Designing a minibinder for the ATP synthase epsilon chain

The target is the ATP synthase epsilon chain from Petrotogaceae, or possibly one domain of it.

Target sequence: MFNVKLVTPSGIKYQGKAKYVEYDTVDGGMGVLQNRLPIVAKLKLAPLKIVEENDNEVYYAVLGGLVDMDGDNLTIISTDAEKPEDIDVDNAMKAVKQAEERLKNEDDKIQRTKIKAYIEKNMTKVNIAKKTK

Starting binder sequence: DDLREAVRTMVGNFVRRRRERGESDAEIGRSKTRLALSVVEDEIKAGDLSPNSRRFVEVHLEVLAEALAS

This is the structural model for those sequences.
């Protein structure tokens, strides 16, 4: 078992003990167990999966940030994190559809990058909401 | 402030681990700078200037500046 803390600018979103945590980094997906070698890594927009002692699974949509594992303590520092039940799937799908139309007509590289990031953020929310029942 | 304390702990662990592996202070400083720039770059790319995004960036830069000044 190891300690897990999910921290955002608005406060601590999760604090508890886990036996397995799964997240994506820019270098690939990672599973974390107790006694993993210490690491600091940059997170992607991806699901965070926390498996508690009783095999209960807790999920968050993590919208970028950093993770730090020190062997006994896993700290996830993210700009924003949402639970699947708090995700407005219909609104997220609408946002994706509208953004895809904007992208068709956008030639500016910086604006295209922003639109793609917005699409990815909303699709991540949708995928997480669909995976958790 | 929970965010600031978490960031301080992460930066401290980052420095400690690299020093234990034999990295010089100059190498560690460059690695910390690269990490901070990556965090800022991601927020700029997303184009999200929300209060959360601004605070996230500000706290990371402040803590990193504190660590480099030490």
């Amino acid at each position: 078992m190891f300690n897990v803390k999910l921290v955002t600018p608005s406060g601590i979103k999760y604090q508890g003990k886990a036996k397995y945590v799964e997240y994506d980094t820019v270098d690939g997906g990672m599973g974390v167990l107790q006694n993993r070698l210490p690491i600091v890594a940059k997170l992607k927009l991806a699901p965070l999966k926390i498996v508690e002692e009783n095999d209960n699974e807790v999920y968050y949509a993590v919208l970028g940030g950093l993770v730090d594992m020190d062997g006994d303590n896993l700290t996830i520092i993210s700009t924003d994190a949402e639970k699947p039940e708090d995700i407005d799937v219909d609104n997220a799908m609408k946002a994706v559809k509208q953004a895809e139309e904007r992208l068709k007509n956008e030639d500016d590289k910086i604006q295209r990058t922003k639109i793609k990031a917005y699409i990815e953020k909303n699709m991540t929310k949708v995928n997480i909401a669909k995976k958790t029942k | 402030d929970d965010l600031r304390e978490a960031v301080r702990t992460m930066v401290g662990n980052f420095v400690r681990r690299r020093r234990e592996r034999g990295e010089s202070d100059a190498e560690i400083g460059r690695s910390k700078t690269r990490l901070a720039l990556s965090v800022v770059e991601d927020e700029i790319k997303a184009g999200d200037l929300s209060p959360n995004s601004r605070r996230f960036v500000e706290v990371h830069l402040e803590v990193l500046a504190e660590a480099l000044a030490s």

Every structure and every verdict on binding below comes from computation, and none has been measured.

1. Q: How does E43V, in the binder's second helix, compare with the starting design, the first parent? A: It ranks about the same, so the parent stays. Glutamate lies against target T79 and hydrogen-bonds to it, whereas valine only grazes it. Binder R17 also loses touch with target D70. The hydrogen bond appears to be dispensable.

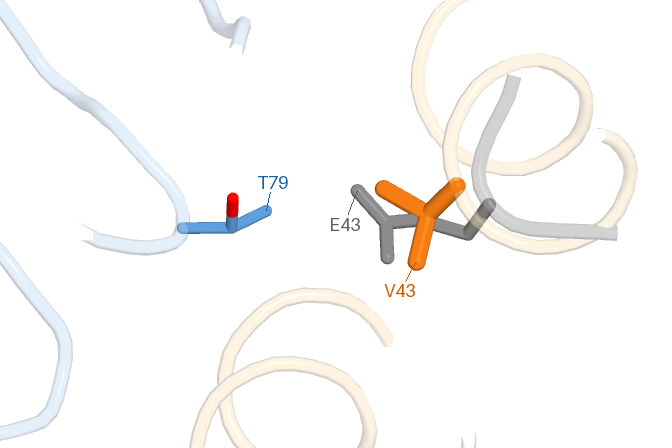
E43V beside target T79, with the old side chain in gray, the new one in orange and target residues in blue. Dashes in these pictures mark polar contacts in a single prediction; a bond that most other predictions lack is treated as absent in the text.

2. Q: What comes of D48E, in the loop after the binder's second helix? A: The ranking holds steady, and the mutation is not kept. Both acids form a salt bridge with K121 on a target helix, so the extra methylene leaves the pairing intact.

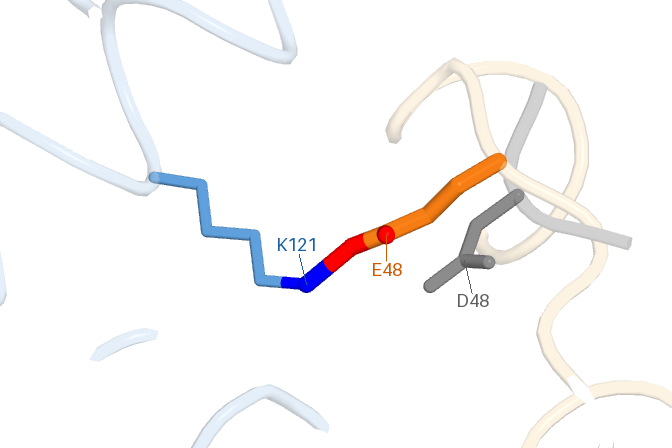
D48E with target K121.

3. Q: How does D42P, in the second helix, fare? A: This variant is a better predicted binder and becomes the parent. Aspartate rests against target K42 and forms a salt bridge with it, while proline hardly reaches it. Binder S38 now hydrogen-bonds to that lysine through its backbone instead of its side chain. Proline may shape the helix in a way that is worth more than the charge pair.

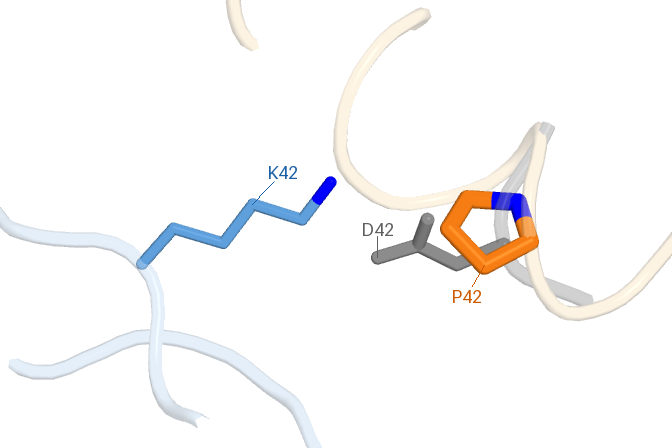
D42P with target K42.

4. Q: Does S31A, earlier in the same helix, change anything? A: The variant ranks level with the parent and is set aside. Neither serine nor alanine makes lasting contact with the target, so the hydroxyl has no interface role to lose. Binder L35 slips away from target V40 at no evident cost.

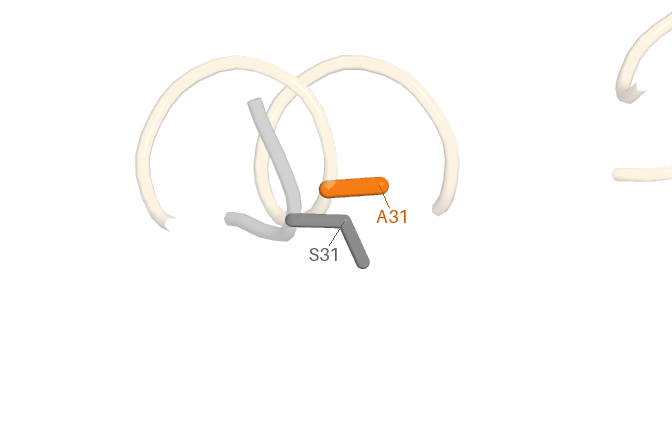
S31A, with no target residue near enough to be drawn.

5. Q: What does H60N do in the third helix? A: It ranks higher and is carried forward. Histidine skims target L66 and I77, and asparagine skims only I77. In the first helix, binder L3 gains target T8 and I77, and binder M10 gains T75, although binder A6 loses I77. The smaller side chain may let the neighboring helix settle more closely onto the target.

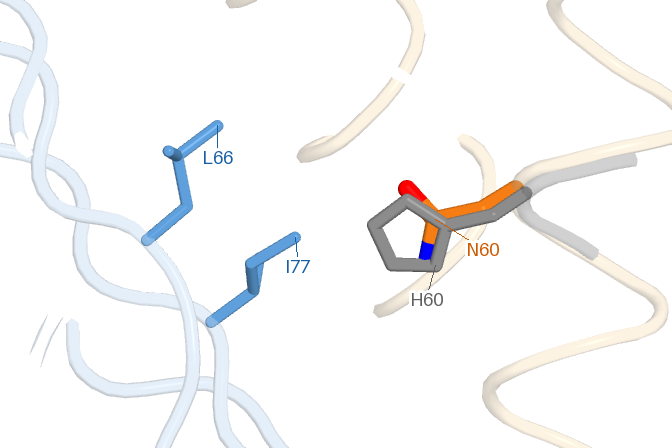
H60N near target L66 and I77.

6. Q: What is the effect of M10K+R16K, both in the first helix? A: The variant is a far poorer predicted binder and is dropped. In the parent, M10 lies across target L66, D68, T75, I76 and I77, and R16 forms a salt bridge with target D70. The variant cannot be placed on the target reliably. Putting a charge on that largely hydrophobic patch is the likelier cause, since R16K preserves its charge, but neither mutation is tested alone.

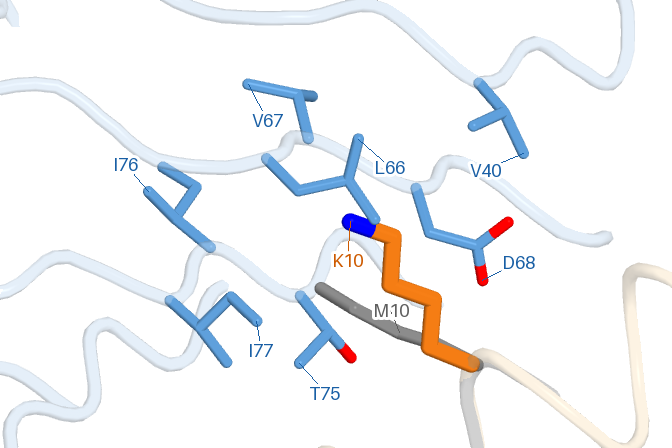
M10K, with the variant laid onto the parent's pose, among target V40, L66, D68, T75 and I77.

7. Q: How does R55K, in the third helix, compare? A: Its rank is essentially unchanged, and arginine stays. Both side chains lean on target P9, and lysine adds a hydrogen bond to that residue's backbone. Binder F56 also gains P9, while binder R17 loses its hydrogen bond to the backbone of target M69. Either long, basic residue seems to serve.

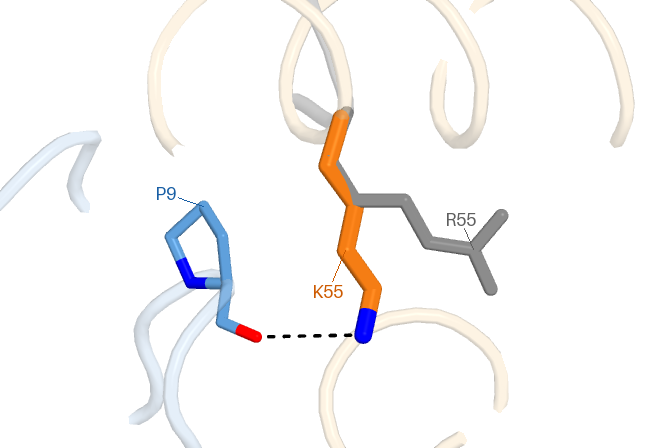
R55K with target P9.

8. Q: What happens with G47M, in the loop after the second helix? A: The variant ranks far lower and is discarded. Glycine only brushes target K114, and with methionine no dependable binding arrangement emerges. So light a contact does not explain the drop. Glycine can adopt backbone angles that other residues resist, and this turn may need them, or may lack room for a side chain.

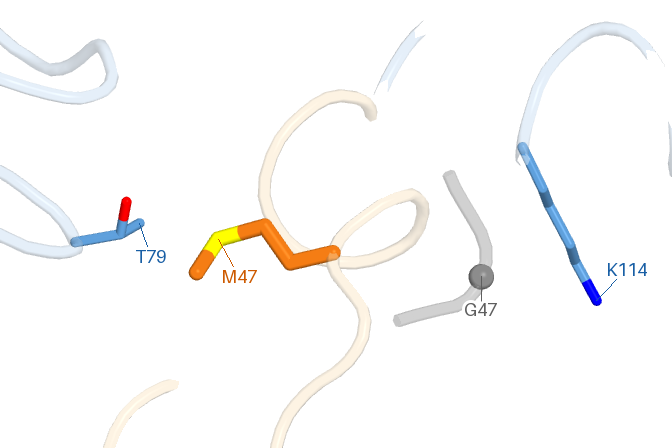
G47M, with the variant laid onto the parent's pose, near target T79 and K114.

9. Q: Where does P42F, in the second helix, leave the design? A: It is a poorer predicted binder, so proline remains. Proline's faint contact with target K42 gives way to an aromatic ring against target G64, and binder L35 loses target V40. With proline ahead of both aspartate and phenylalanine, compact shape or backbone geometry probably matters more here than added contact.

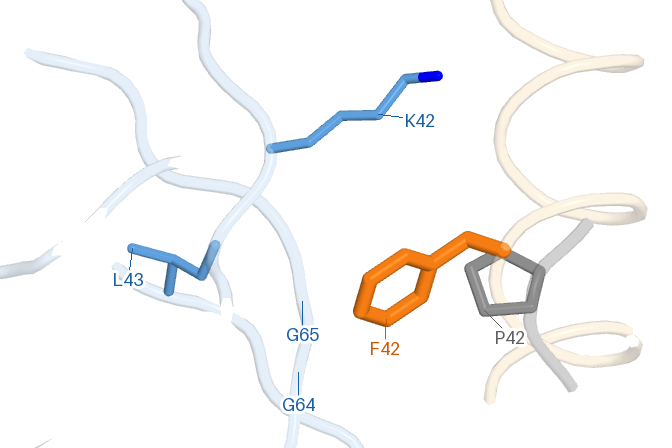
P42F among target K42, L43, G64 and G65.

10. Q: How does A6W, in the first helix, turn out? A: It ranks much lower, and the parent stands. Alanine sits against V7 on a target strand, whereas the tryptophan variant has no trustworthy placement. The helix probably runs too close to the target here to admit a large ring.

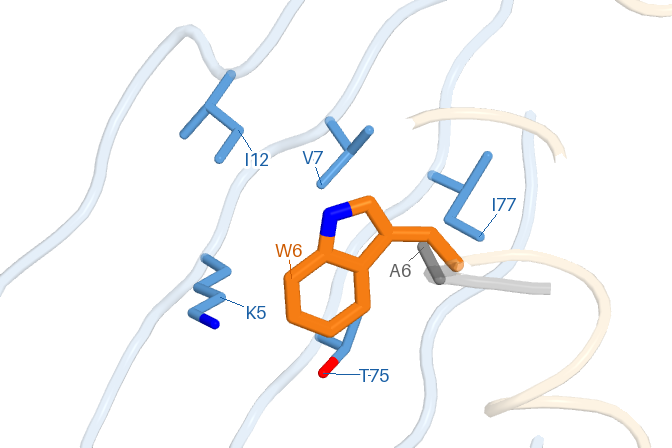
A6W near target K5, V7, I12, T75 and I77.

11. Q: What follows from F56I, in the third helix? A: The two designs rank alike, so phenylalanine is retained. It covers target I77, S78 and T79, while isoleucine trades I77 for P9. Binder V39 and A46 gain target G65 and K114, respectively, but binder L3, L35 and E43 lose target T8, V40 and T79. A hydrophobic side chain appears sufficient without being aromatic.

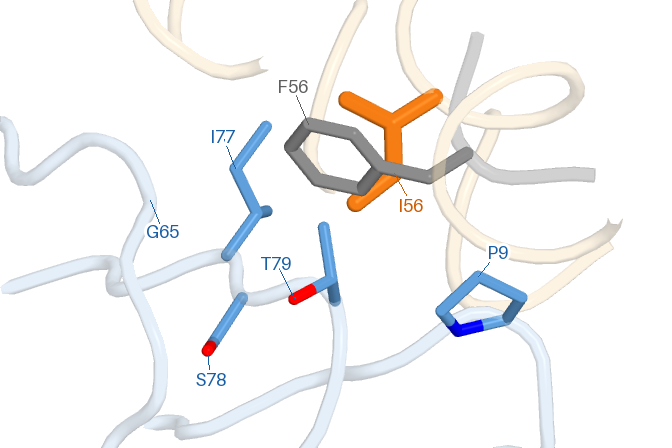
F56I with target P9, G65, I77, S78 and T79.

12. Q: What is the result of N60V, further along that helix? A: Valine makes a poorer predicted binder and is not adopted. Asparagine's light touch on target I77 disappears, as does the contact between binder L35 and target V40. Since asparagine also outranks histidine, the position may prefer a side chain that is both small and polar, though the contacts alone say little.

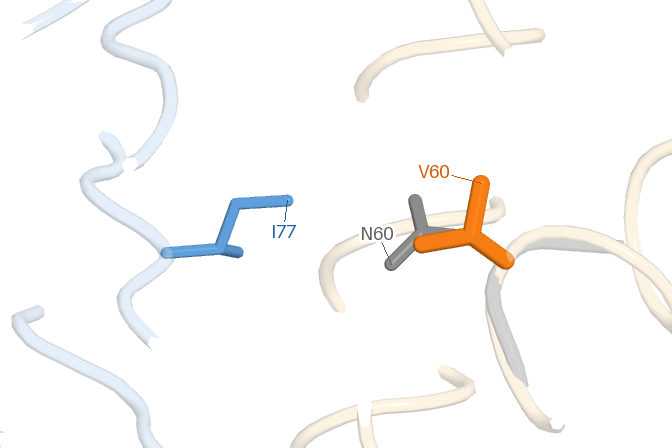
N60V near target I77.

13. Q: How does L3V+E43D, spanning the first and second helices, perform? A: It ranks on a par with the parent, which is kept. Valine holds leucine's contacts with target V7, T8 and P9 but falls short of I77, which binder A6 picks up. Aspartate loses glutamate's contact with target T79. Among other shifts, binder F56 exchanges target S78 for L66. The interface seems able to absorb both shorter side chains together.

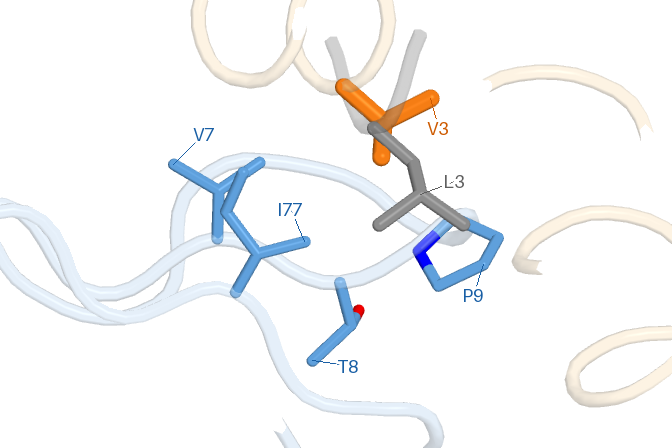
L3V with target V7, T8, P9 and I77.

14. Q: What does E43P do in the second helix? A: The ranking barely moves, and glutamate stays. It rests against target T79, which proline only skirts. Together with the valine and aspartate variants, this suggests that the design depends little on that contact.

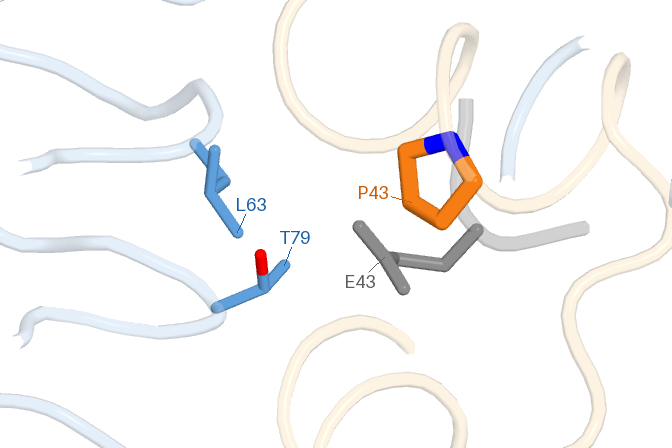
E43P near target L63 and T79.

15. Q: What comes of R21A+V39P, in the first and second helices? A: The pair ranks higher and gives the new parent. Position 21 has no stable target contact with either residue. Proline at 39 keeps valine's contact with target L66 and adds G65. Binder P42 now meets target A117, and binder A46 and D48 meet K114, while binder M10, L35 and E43 lose target I76, V40 and T79. Closer engagement of the target helix may explain the gain, but neither mutation can be credited alone.

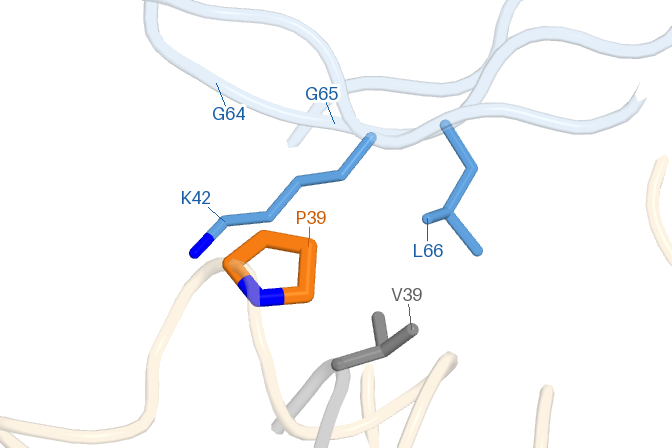
V39P, with the old binder laid onto the new pose, near target K42, G64, G65 and L66.

16. Q: How does K32Y+P39V fare, changing one second-helix position and restoring another? A: This is a better predicted binder, and both mutations are carried forward. Lysine at 32 grazes target L66, and tyrosine grazes I77 as well. Valine at 39 keeps proline's contacts with target G65 and L66 and extends to G64. Binder M10, F14 and L35 all gain target V40, suggesting a snugger hydrophobic center. The two effects cannot be separated, but proline at 39 is evidently not required for a high rank.

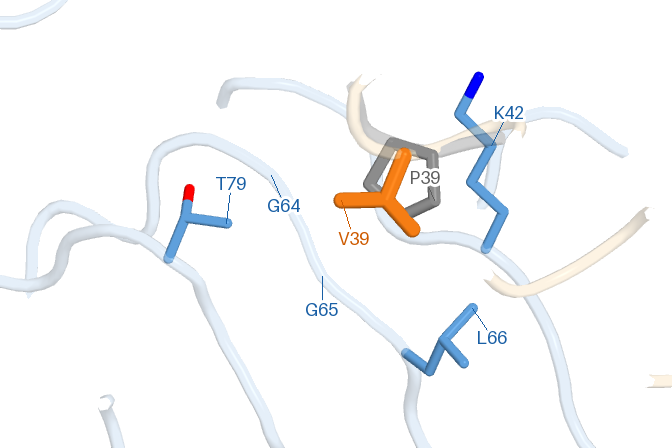
P39V with target K42, G64, G65, L66 and T79.

17. Q: What is the effect of E43R+N60K, in the second and third helices? A: The variant ranks far below the parent and is rejected. In the parent, E43 lightly touches target K114 and K121, and N60 lightly touches target I77. The variant's position on the target is uncertain. Arginine could be repelled by those lysines, and the new lysine could be ill-suited beside hydrophobic I77. Either or both may be responsible.

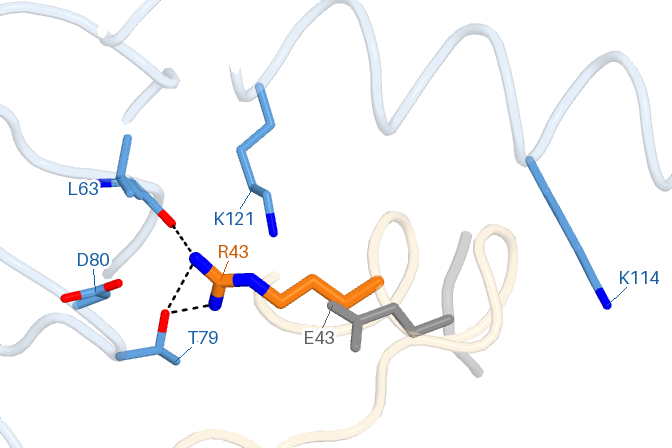
E43R near target L63, T79, D80, K114 and K121.

18. Q: How does L3A+A6H, in the first helix, compare? A: It is a much poorer predicted binder, and the parent is unchanged. Leucine at 3 covers target V7, T8, P9 and I77, whereas alanine scarcely reaches V7 and T8. Histidine at 6 keeps target V7 and adds K5 and I12, and binder N13 and R17 gain interactions with target D70. These additions do not compensate. Lost hydrophobic contact at 3 and crowding at 6 are both plausible causes, the latter in keeping with A6W.

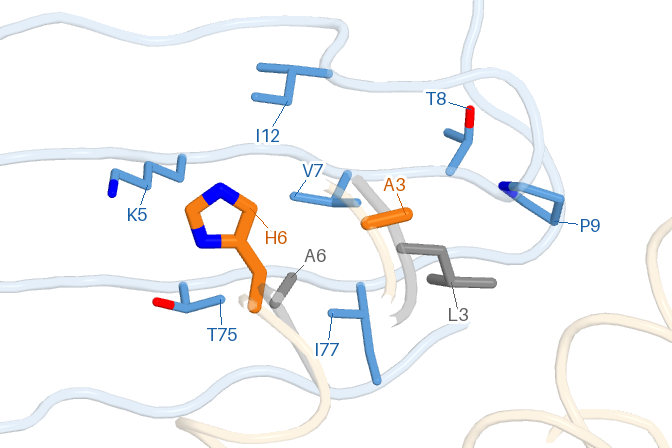
L3A+A6H among target K5, V7, T8, P9, I12, T75 and I77.

The best design overall is variant 16, which carries R21A+K32Y+D42P+H60N and ranks far higher than the start, with a confidently predicted interface.

Final binder sequence: DDLREAVRTMVGNFVRRRREAGESDAEIGRSYTRLALSVVEPEIKAGDLSPNSRRFVEVNLEVLAEALAS

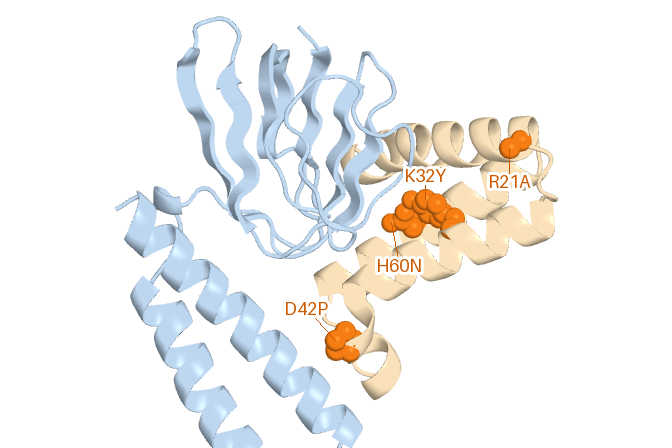
The final complex, with the target in pale blue, the binder in pale orange and side chains that differ from the start as orange spheres.

The predictions favor a binder that covers the target's hydrophobic surface at V7, P9, V40, L66 and I77. Binder L3, V7, M10, F14, L35, V39 and F56 supply that cover, with M10 at its center. Position 3 accepts valine alongside E43D, position 56 accepts isoleucine, and position 6 is best kept small.

Polar side chains line the edges of the modelled interface. Binder N13 hydrogen-bonds to target D68 and D70, R17 pairs with D68, and N52 bonds to D80 and the backbone of T79, although none of these binder positions is mutated. The backbone of binder S38 holds target K42, an acid at 48 meets a lysine on the target helix, and arginine or lysine at 55 lies against target P9.

The predictions also favor proline at binder position 42, glycine at 47 and asparagine at 60, with A21 and Y32 supported only as parts of paired mutations. They argue against a bulky ring at 6, phenylalanine at 42, methionine at 47 and valine at 60. Alanine at 3, lysine at 10 or 60 and arginine at 43 also deserve caution, though each is tested only with a second mutation.